Nanobody variants against an AsnC family transcriptional regulator

The target was an AsnC family transcriptional regulator from Rhodobacterales, possibly a single domain of it.

Target sequence: MRCVFVQFRCMPGKTYEVADAIYDREVVSELYSTSGDYDLIAKVYVPADQDVGRFLSENLFDIPGIQRTLTTMTFKAF

Starting nanobody, numbered sequentially along the chain: QVQLQESGGGLVQPGGSLRLSCAASGFTISSAAMSWVRQAPGEGREWVSFIRARDGKTYYADSVKGRFTIARDNVKNTLYLLMDSLKSDDTAVYYCAKTVLLPDGNLDLYWGQGTQVTVSS

The predicted pose of the binder on its target:
């Protein structure tokens, strides 16, 4: 499993609905609302044998109300 | 190579109906997540409707539920927004948008040029 962080910018007024849909996909271990240019940050575990971009698009990016995302790859957990 | 062209907007009286079209090229519409988004003068963009790529499940903003229908025609490679029971609050430029996975793994939206809908007596 690889750990990545995905930030979501949601359409106005859609943040809670997007958050509920993200949580229901059962691929996210932690989900937080955030300040700044993005509205949500999710900690996502991706199977090591899968392309990260494909995994995210198949499991998370097919949710209504997402305007933009930013994925941060990680190398090591401490 | 992706192109989206909206059409079908116009002037309509309250209670009237319109069908918006979004002709797509450069991709197959049946395999894409697609949205309708609108923007009224002096306001931000408001999400209206969404059709999910993998199974075609449809979603609507509360403000349009029961009045608007998103649909796609795979033969014509075209997305539609069927709008009934139009109200003055529906006056806006309507855009179709395609969900795009960027090479860096990020999601963004590709936008059409928009079509004006005006609901006025």
């Amino acid at each position: 499993m690889r750990c990545v962080f995905v930030q979501f910018r949601c359409m106005p007024g859609k943040t809670y609905e997007v958050a509920d849909a993200i949580y229901d996909r059962e691929v996210v271990s932690e989900l937080y609302s955030t300040s700044g240019d993005y509205d949500l940050i999710a900690k996502v575990y991706v199977p090591a044998d899968q392309d990260v971009g494909r995994f995210l698009s198949e499991n998370l990016f097919d949710i209504p109300g997402i305007q933009r995302t930013l994925t941060t790859m990680t190398f090591k957990a401490f | 190579q992706v192109q989206l062209q909206e059409s079908g907007g116009g002037l309509v009286q309250p209670g009237g109906s319109l069908r918006l079209s979004c002709a797509a090229s450069g991709f197959t519409i049946s395999s894409a997540a697609m949205s309708w988004v609108r923007q009224a003068p002096g306001e931000g963009r408001e999400w209206v409707s969404f059709i999910r790529a993998r199974d075609g499940k449809t979603y609507y903003a509360d403000s349009v539920k029961g009045r608007f229908t998103i649909a796609r025609d795979n033969v014509k490679n075209t997305l539609y927004l069927l709008m009934d029971s139009l109200k003055s609050d529906d006056t806006a430029v309507y855009y179709c948008a395609k969900t795009v996975l960027l090479p860096d793994g990020n999601l963004d939206l590709y936008w059409g040029q928009g079509t004006q809908v005006t609901v006025s007596s």

Every structure and binding effect described here was predicted by computation, not measured.

1. The first step, A33Y, replaced a CDR1 alanine that only grazed target Asp62. The mutation appeared highly detrimental to predicted binding. No reliable pose emerged, possibly because the aromatic ring was too large for the space.

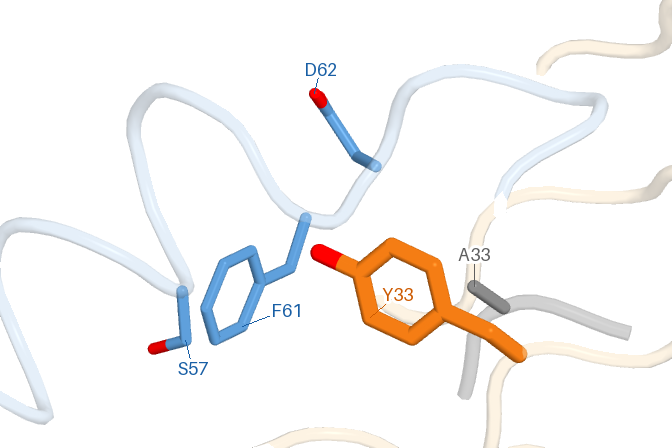
A33Y near target Phe61 and Asp62, with the old side chain gray, the new one orange and target residues blue. Throughout, dashed lines are the polar contacts of just the one model drawn; the text goes by what most predictions agree on, which may be fewer bonds.

2. L107V shortened a CDR3 leucine that lay against target Phe61, Ile66 and Thr69 and hydrogen-bonded to Thr69, backbone to backbone. The substitution reduced predicted affinity. Valine kept the backbone bonding but lost Ile66, suggesting that this hydrophobic patch needed a longer side chain.

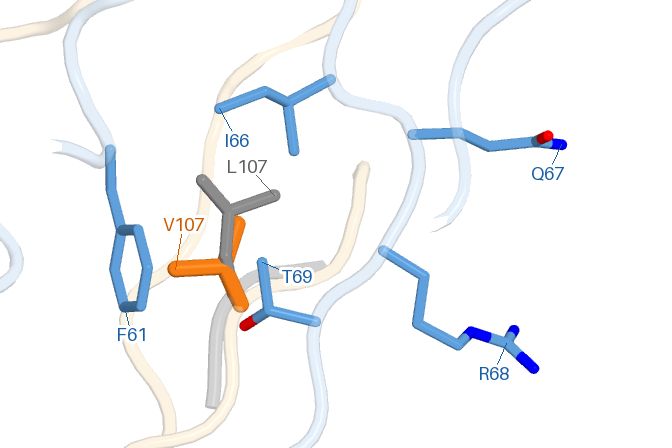
L107V with target Phe61, Ile66 and Thr69.

3. F50H altered a CDR2 phenylalanine resting on target Asp62, Ile63 and Pro64. Taken on its own, it appeared to strongly disfavor modelled binding. The complex could not be placed confidently; a smaller, more polar ring probably covered this loop poorly.

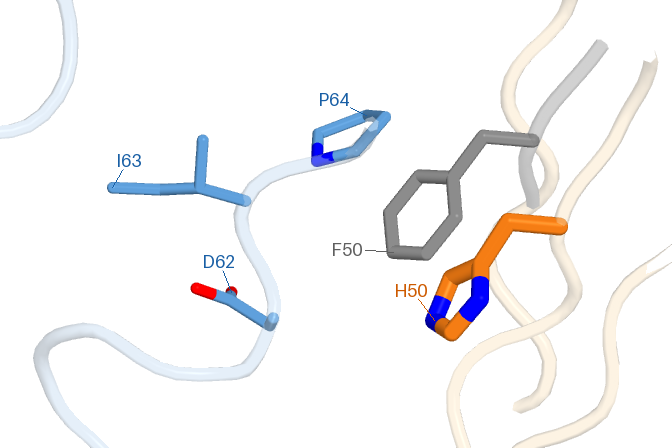
F50H beside target Asp62, Ile63 and Pro64.

4. A33N returned to the CDR1 alanine at the edge of target Asp62. The variant was predicted to engage the target more strongly than the parent sequence did, and became the new parent. Asn33 packed against Asp62, perhaps filling a gap too wide for alanine and too narrow for tyrosine.

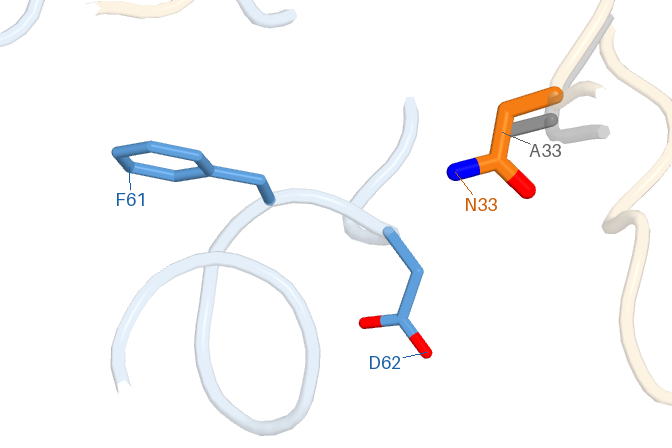
A33N near target Phe61 and Asp62.

5. L109P replaced the CDR3 leucine that contacted target Gln67. Introducing it sharply lowered computed affinity. No dependable pose remained. Proline restricts the backbone and lacks an amide hydrogen, so it may have distorted the loop as well as removing leucine's packing.

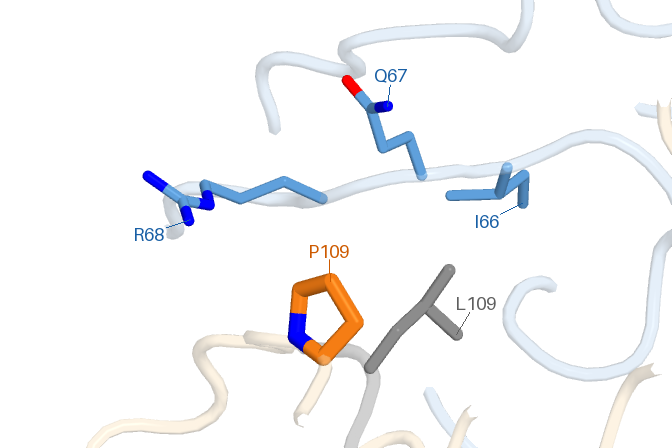
L109P with target Ile66, Gln67 and Arg68.

6. N106Q lengthened a CDR3 asparagine that packed against target Thr69 and Leu70 and hydrogen-bonded to the Thr71 backbone. It appeared detrimental to predicted binding. Gln106 retained only the Leu70 contact, so the extra methylene probably spoiled the fit along this strand.

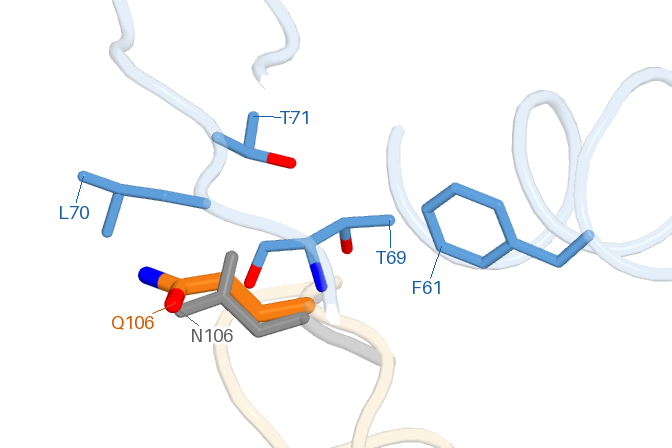
N106Q alongside target Thr69, Leu70 and Thr71.

7. D104N/G105A changed neighbors in CDR3: Asp104 had no consistent target contact, while Gly105 brushed target Gly53, Phe61 and Thr71. The double substitution enhanced predicted affinity and was carried forward. Ala105 packed against Thr71 and bonded to it through its own backbone, while Asn104 touched it lightly. A closer fit there may explain the gain, although neither mutation was tested alone.

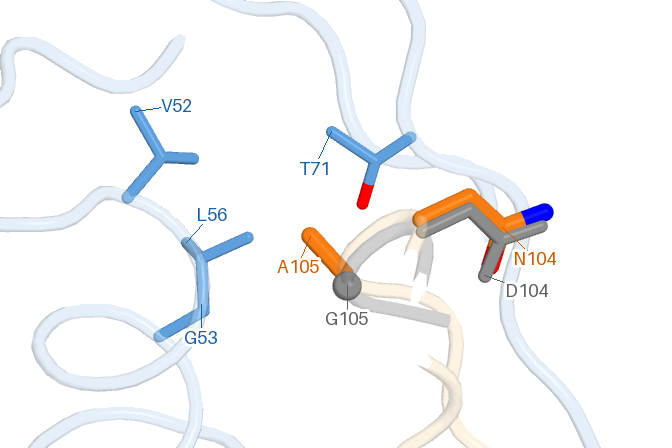
D104N/G105A near target Gly53, Leu56 and Thr71.

8. F50Y/L109S added a hydroxyl to the CDR2 ring on target Asp62 and Pro64, and replaced the CDR3 leucine on target Gln67. Taken together, the mutations appeared to strongly disfavor computed binding. No trustworthy pose resulted. Both made packing side chains more polar, and either could have been responsible.

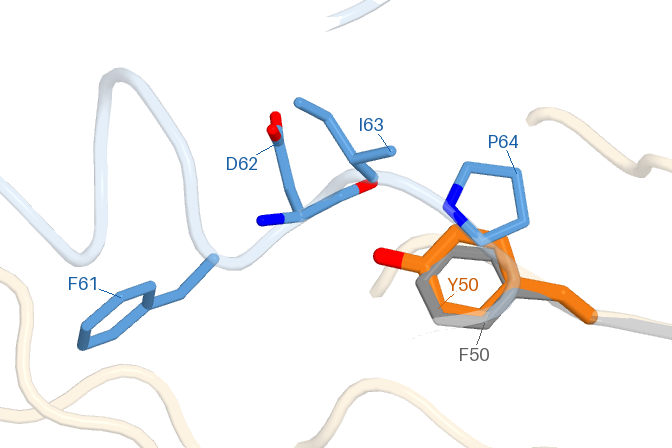
F50Y laid onto the earlier design's pose, beside target Asp62 and Pro64.

9. L107M exchanged the CDR3 leucine that by then touched target Phe61, Ile66, Arg68 and Thr69. In the model, this variant engaged the target more strongly than the parent sequence, which it replaced. Met107 preserved those contacts and the backbone bonding to Thr69, while binder Asp108 gained packing against Arg68. A long, flexible side chain may have settled into the patch better than leucine or the shorter valine.

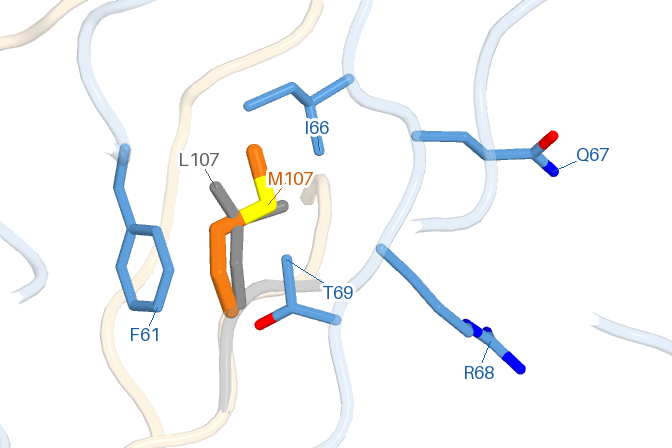
L107M with target Phe61, Ile66, Arg68 and Thr69.

10. N33A/R54S changed two partners of target Asp62: CDR1 Asn33 packed against it, and CDR2 Arg54 formed a salt bridge. Introducing the pair kept predicted affinity about level, and it was not adopted. Ala33 scarcely reached Asp62, but Ser54 and the binder's Ala53 backbone hydrogen-bonded to it, and binder Phe50 regained target Ile63, a contact lost in step 4. These gains plausibly offset the losses.

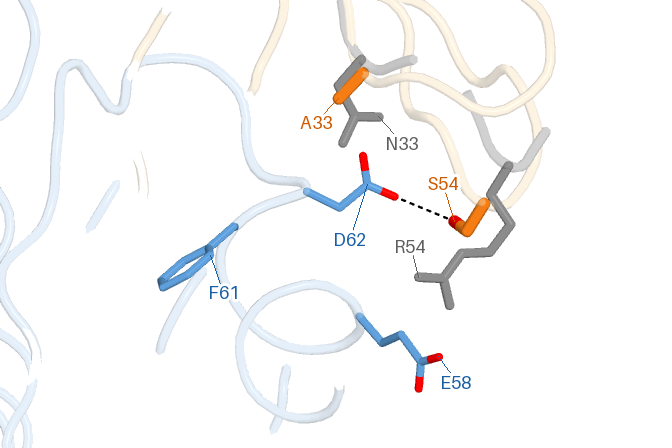
N33A/R54S around target Glu58, Phe61 and Asp62.

11. A105G/N106D altered two CDR3 residues hydrogen-bonded to target Thr71, with Ala105 also packed against Thr71 and Asn106 against Thr69 and Leu70. The pair appeared largely inconsequential for predicted binding, so the parent sequence stayed. Gly105 lost its packing but kept the backbone bond, and Asp106 reproduced asparagine's contacts, suggesting that the alanine methyl was dispensable in this setting.

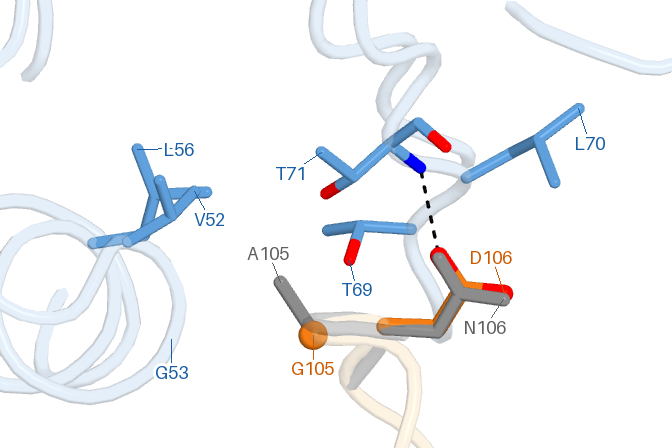
A105G/N106D beside target Thr69, Leu70 and Thr71.

12. Y59L/L109I replaced the CDR2 tyrosine on target Pro64 and the CDR3 leucine on target Gln67. The substitutions greatly reduced modelled affinity. Both contacts survived, and binder Arg52 gained a salt bridge to target Asp62, but framework Trp47 lost target Met11 and Lys14. That loss may have mattered more, though it could not be assigned to either mutation.

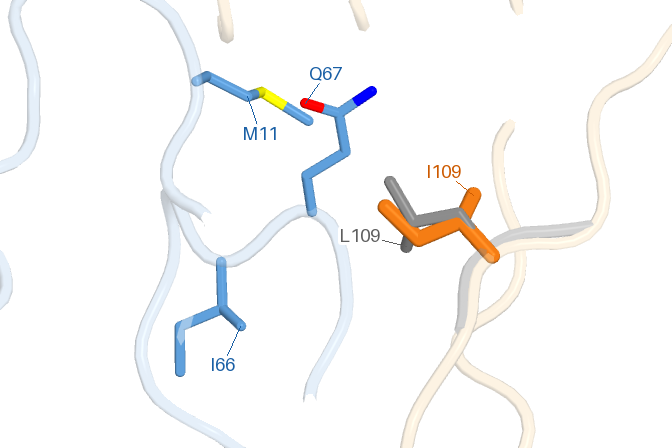
L109I near target Met11, Ile66 and Gln67.

13. L101H changed a CDR3 leucine lying against target Gly53 and Phe61. On its own, it appeared to heavily disfavor predicted binding. The model gave no secure pose; polar histidine was probably a poor substitute for leucine beside the Phe61 ring.

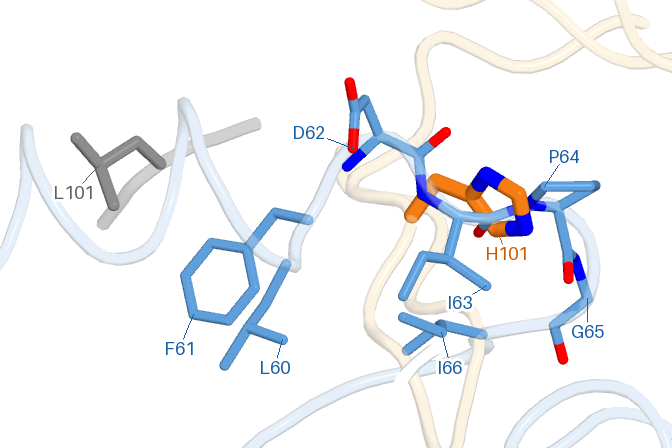
L101H laid onto the earlier design's pose, near target Phe61 and Ile66.

14. N106H/L109F put rings in place of CDR3 Asn106, which ran along target Thr69 to Thr71, and Leu109, which met target Gln67. The variant was predicted to engage the target far less strongly than the parent sequence. His106 kept the hydrogen bond but traded Thr69 packing for Thr71. Phe109 kept Gln67 and reached target Met11, which framework Trp111 lost, hinting that added bulk displaced useful packing.

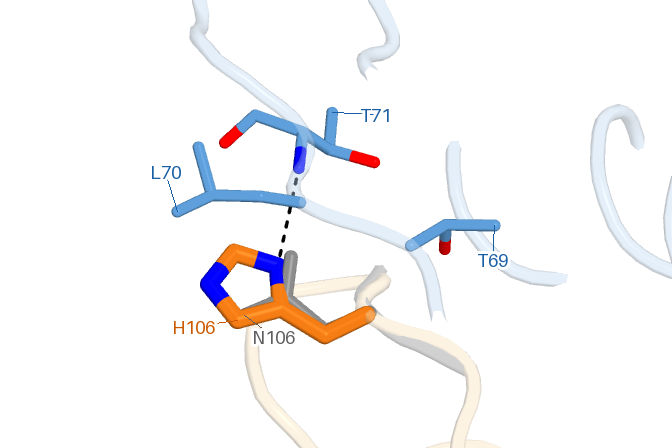
N106H with target Thr69, Leu70 and Thr71.

15. R54N/N106T replaced the CDR2 arginine salt-bridged to target Asp62 and the CDR3 asparagine along target Thr69 to Thr71. Introducing both left computed affinity roughly unchanged, and the parent sequence remained. Asn54 made no lasting contact, while Thr106 lost the hydrogen bond but packed against Thr69, Leu70 and Thr71. Either the lost polar interactions contributed little or the added packing compensated.

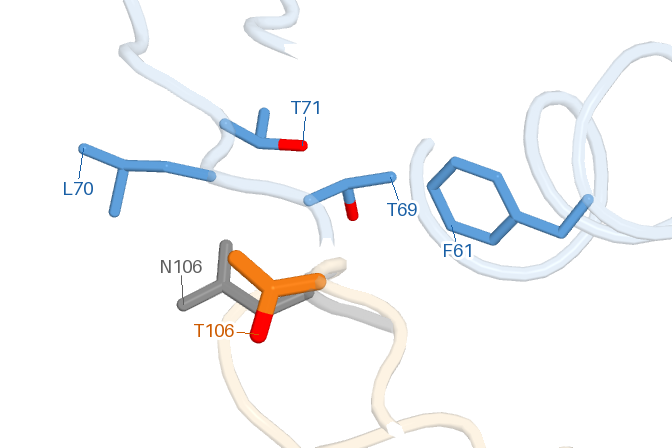
N106T alongside target Thr69, Leu70 and Thr71.

16. L109N swapped the CDR3 leucine on target Gln67 for a polar residue of similar size. It appeared detrimental to modelled binding. Asn109 hydrogen-bonded to the Gln67 backbone, which apparently did not repay the lost nonpolar packing.

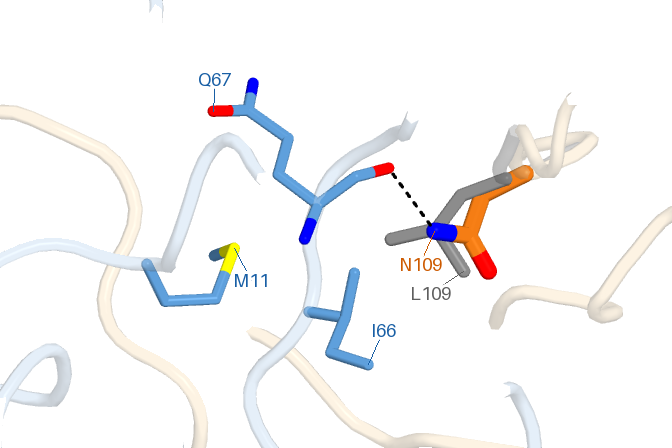
L109N near target Met11, Ile66 and Gln67.

17. A105G/L109D changed the CDR3 residues packed against target Thr71 and Gln67, respectively. The substitutions severely reduced predicted affinity. No reliable pose was obtained. Since A105G had been tolerated alongside N106D, a charge in place of leucine was the likelier cause, although this step did not isolate it.

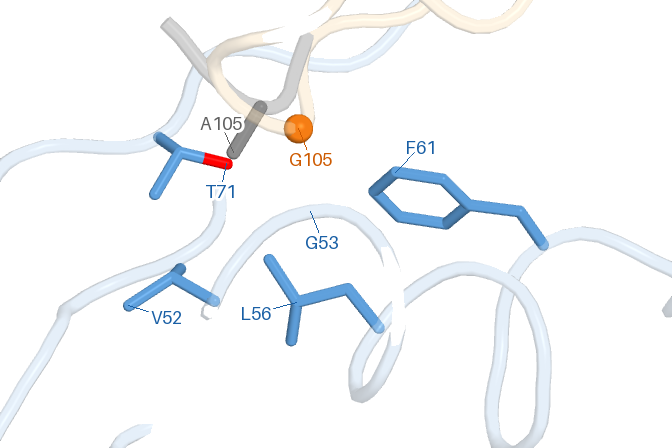
A105G near target Gly53, Phe61 and Thr71.

The best design overall was the parent sequence from step 9, carrying A33N/D104N/G105A/L107M. It was predicted to bind far better than the start, with a confidently modelled interface.

Final sequence: QVQLQESGGGLVQPGGSLRLSCAASGFTISSANMSWVRQAPGEGREWVSFIRARDGKTYYADSVKGRFTIARDNVKNTLYLLMDSLKSDDTAVYYCAKTVLLPNANMDLYWGQGTQVTVSS

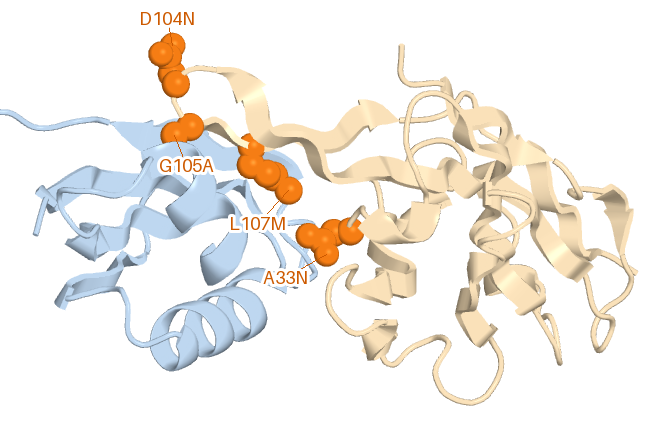
The final complex, with the target pale blue, the binder pale orange and side chains that differ from the start as orange spheres.

The predictions favored a CDR3 lying along the target strand from Gln67 to Thr71. Binder position 107 called for a long hydrophobic side chain reaching target Phe61 and Ile66, with methionine ahead of leucine and valine behind. Position 106 accepted compact residues that maintained contact with target Thr69: asparagine or, in paired mutations, aspartate or threonine. Binder Asn104 and Ala105 were favored as a pair, Asp108 formed a salt bridge with target Arg68 but was never varied, and leucine remained preferred at 101 and 109.

Over the target loop from Asp62 to Pro64, the predictions favored a modest-sized asparagine at binder position 33 and retention of the aromatic Trp47, Phe50 and Tyr59, though only Phe50 among these three was tested alone. Position 54 seemed more forgiving. The changes to avoid were a bulky ring at 33, histidine at 50 or 101, longer side chains at 106, and proline or polar residues at 109.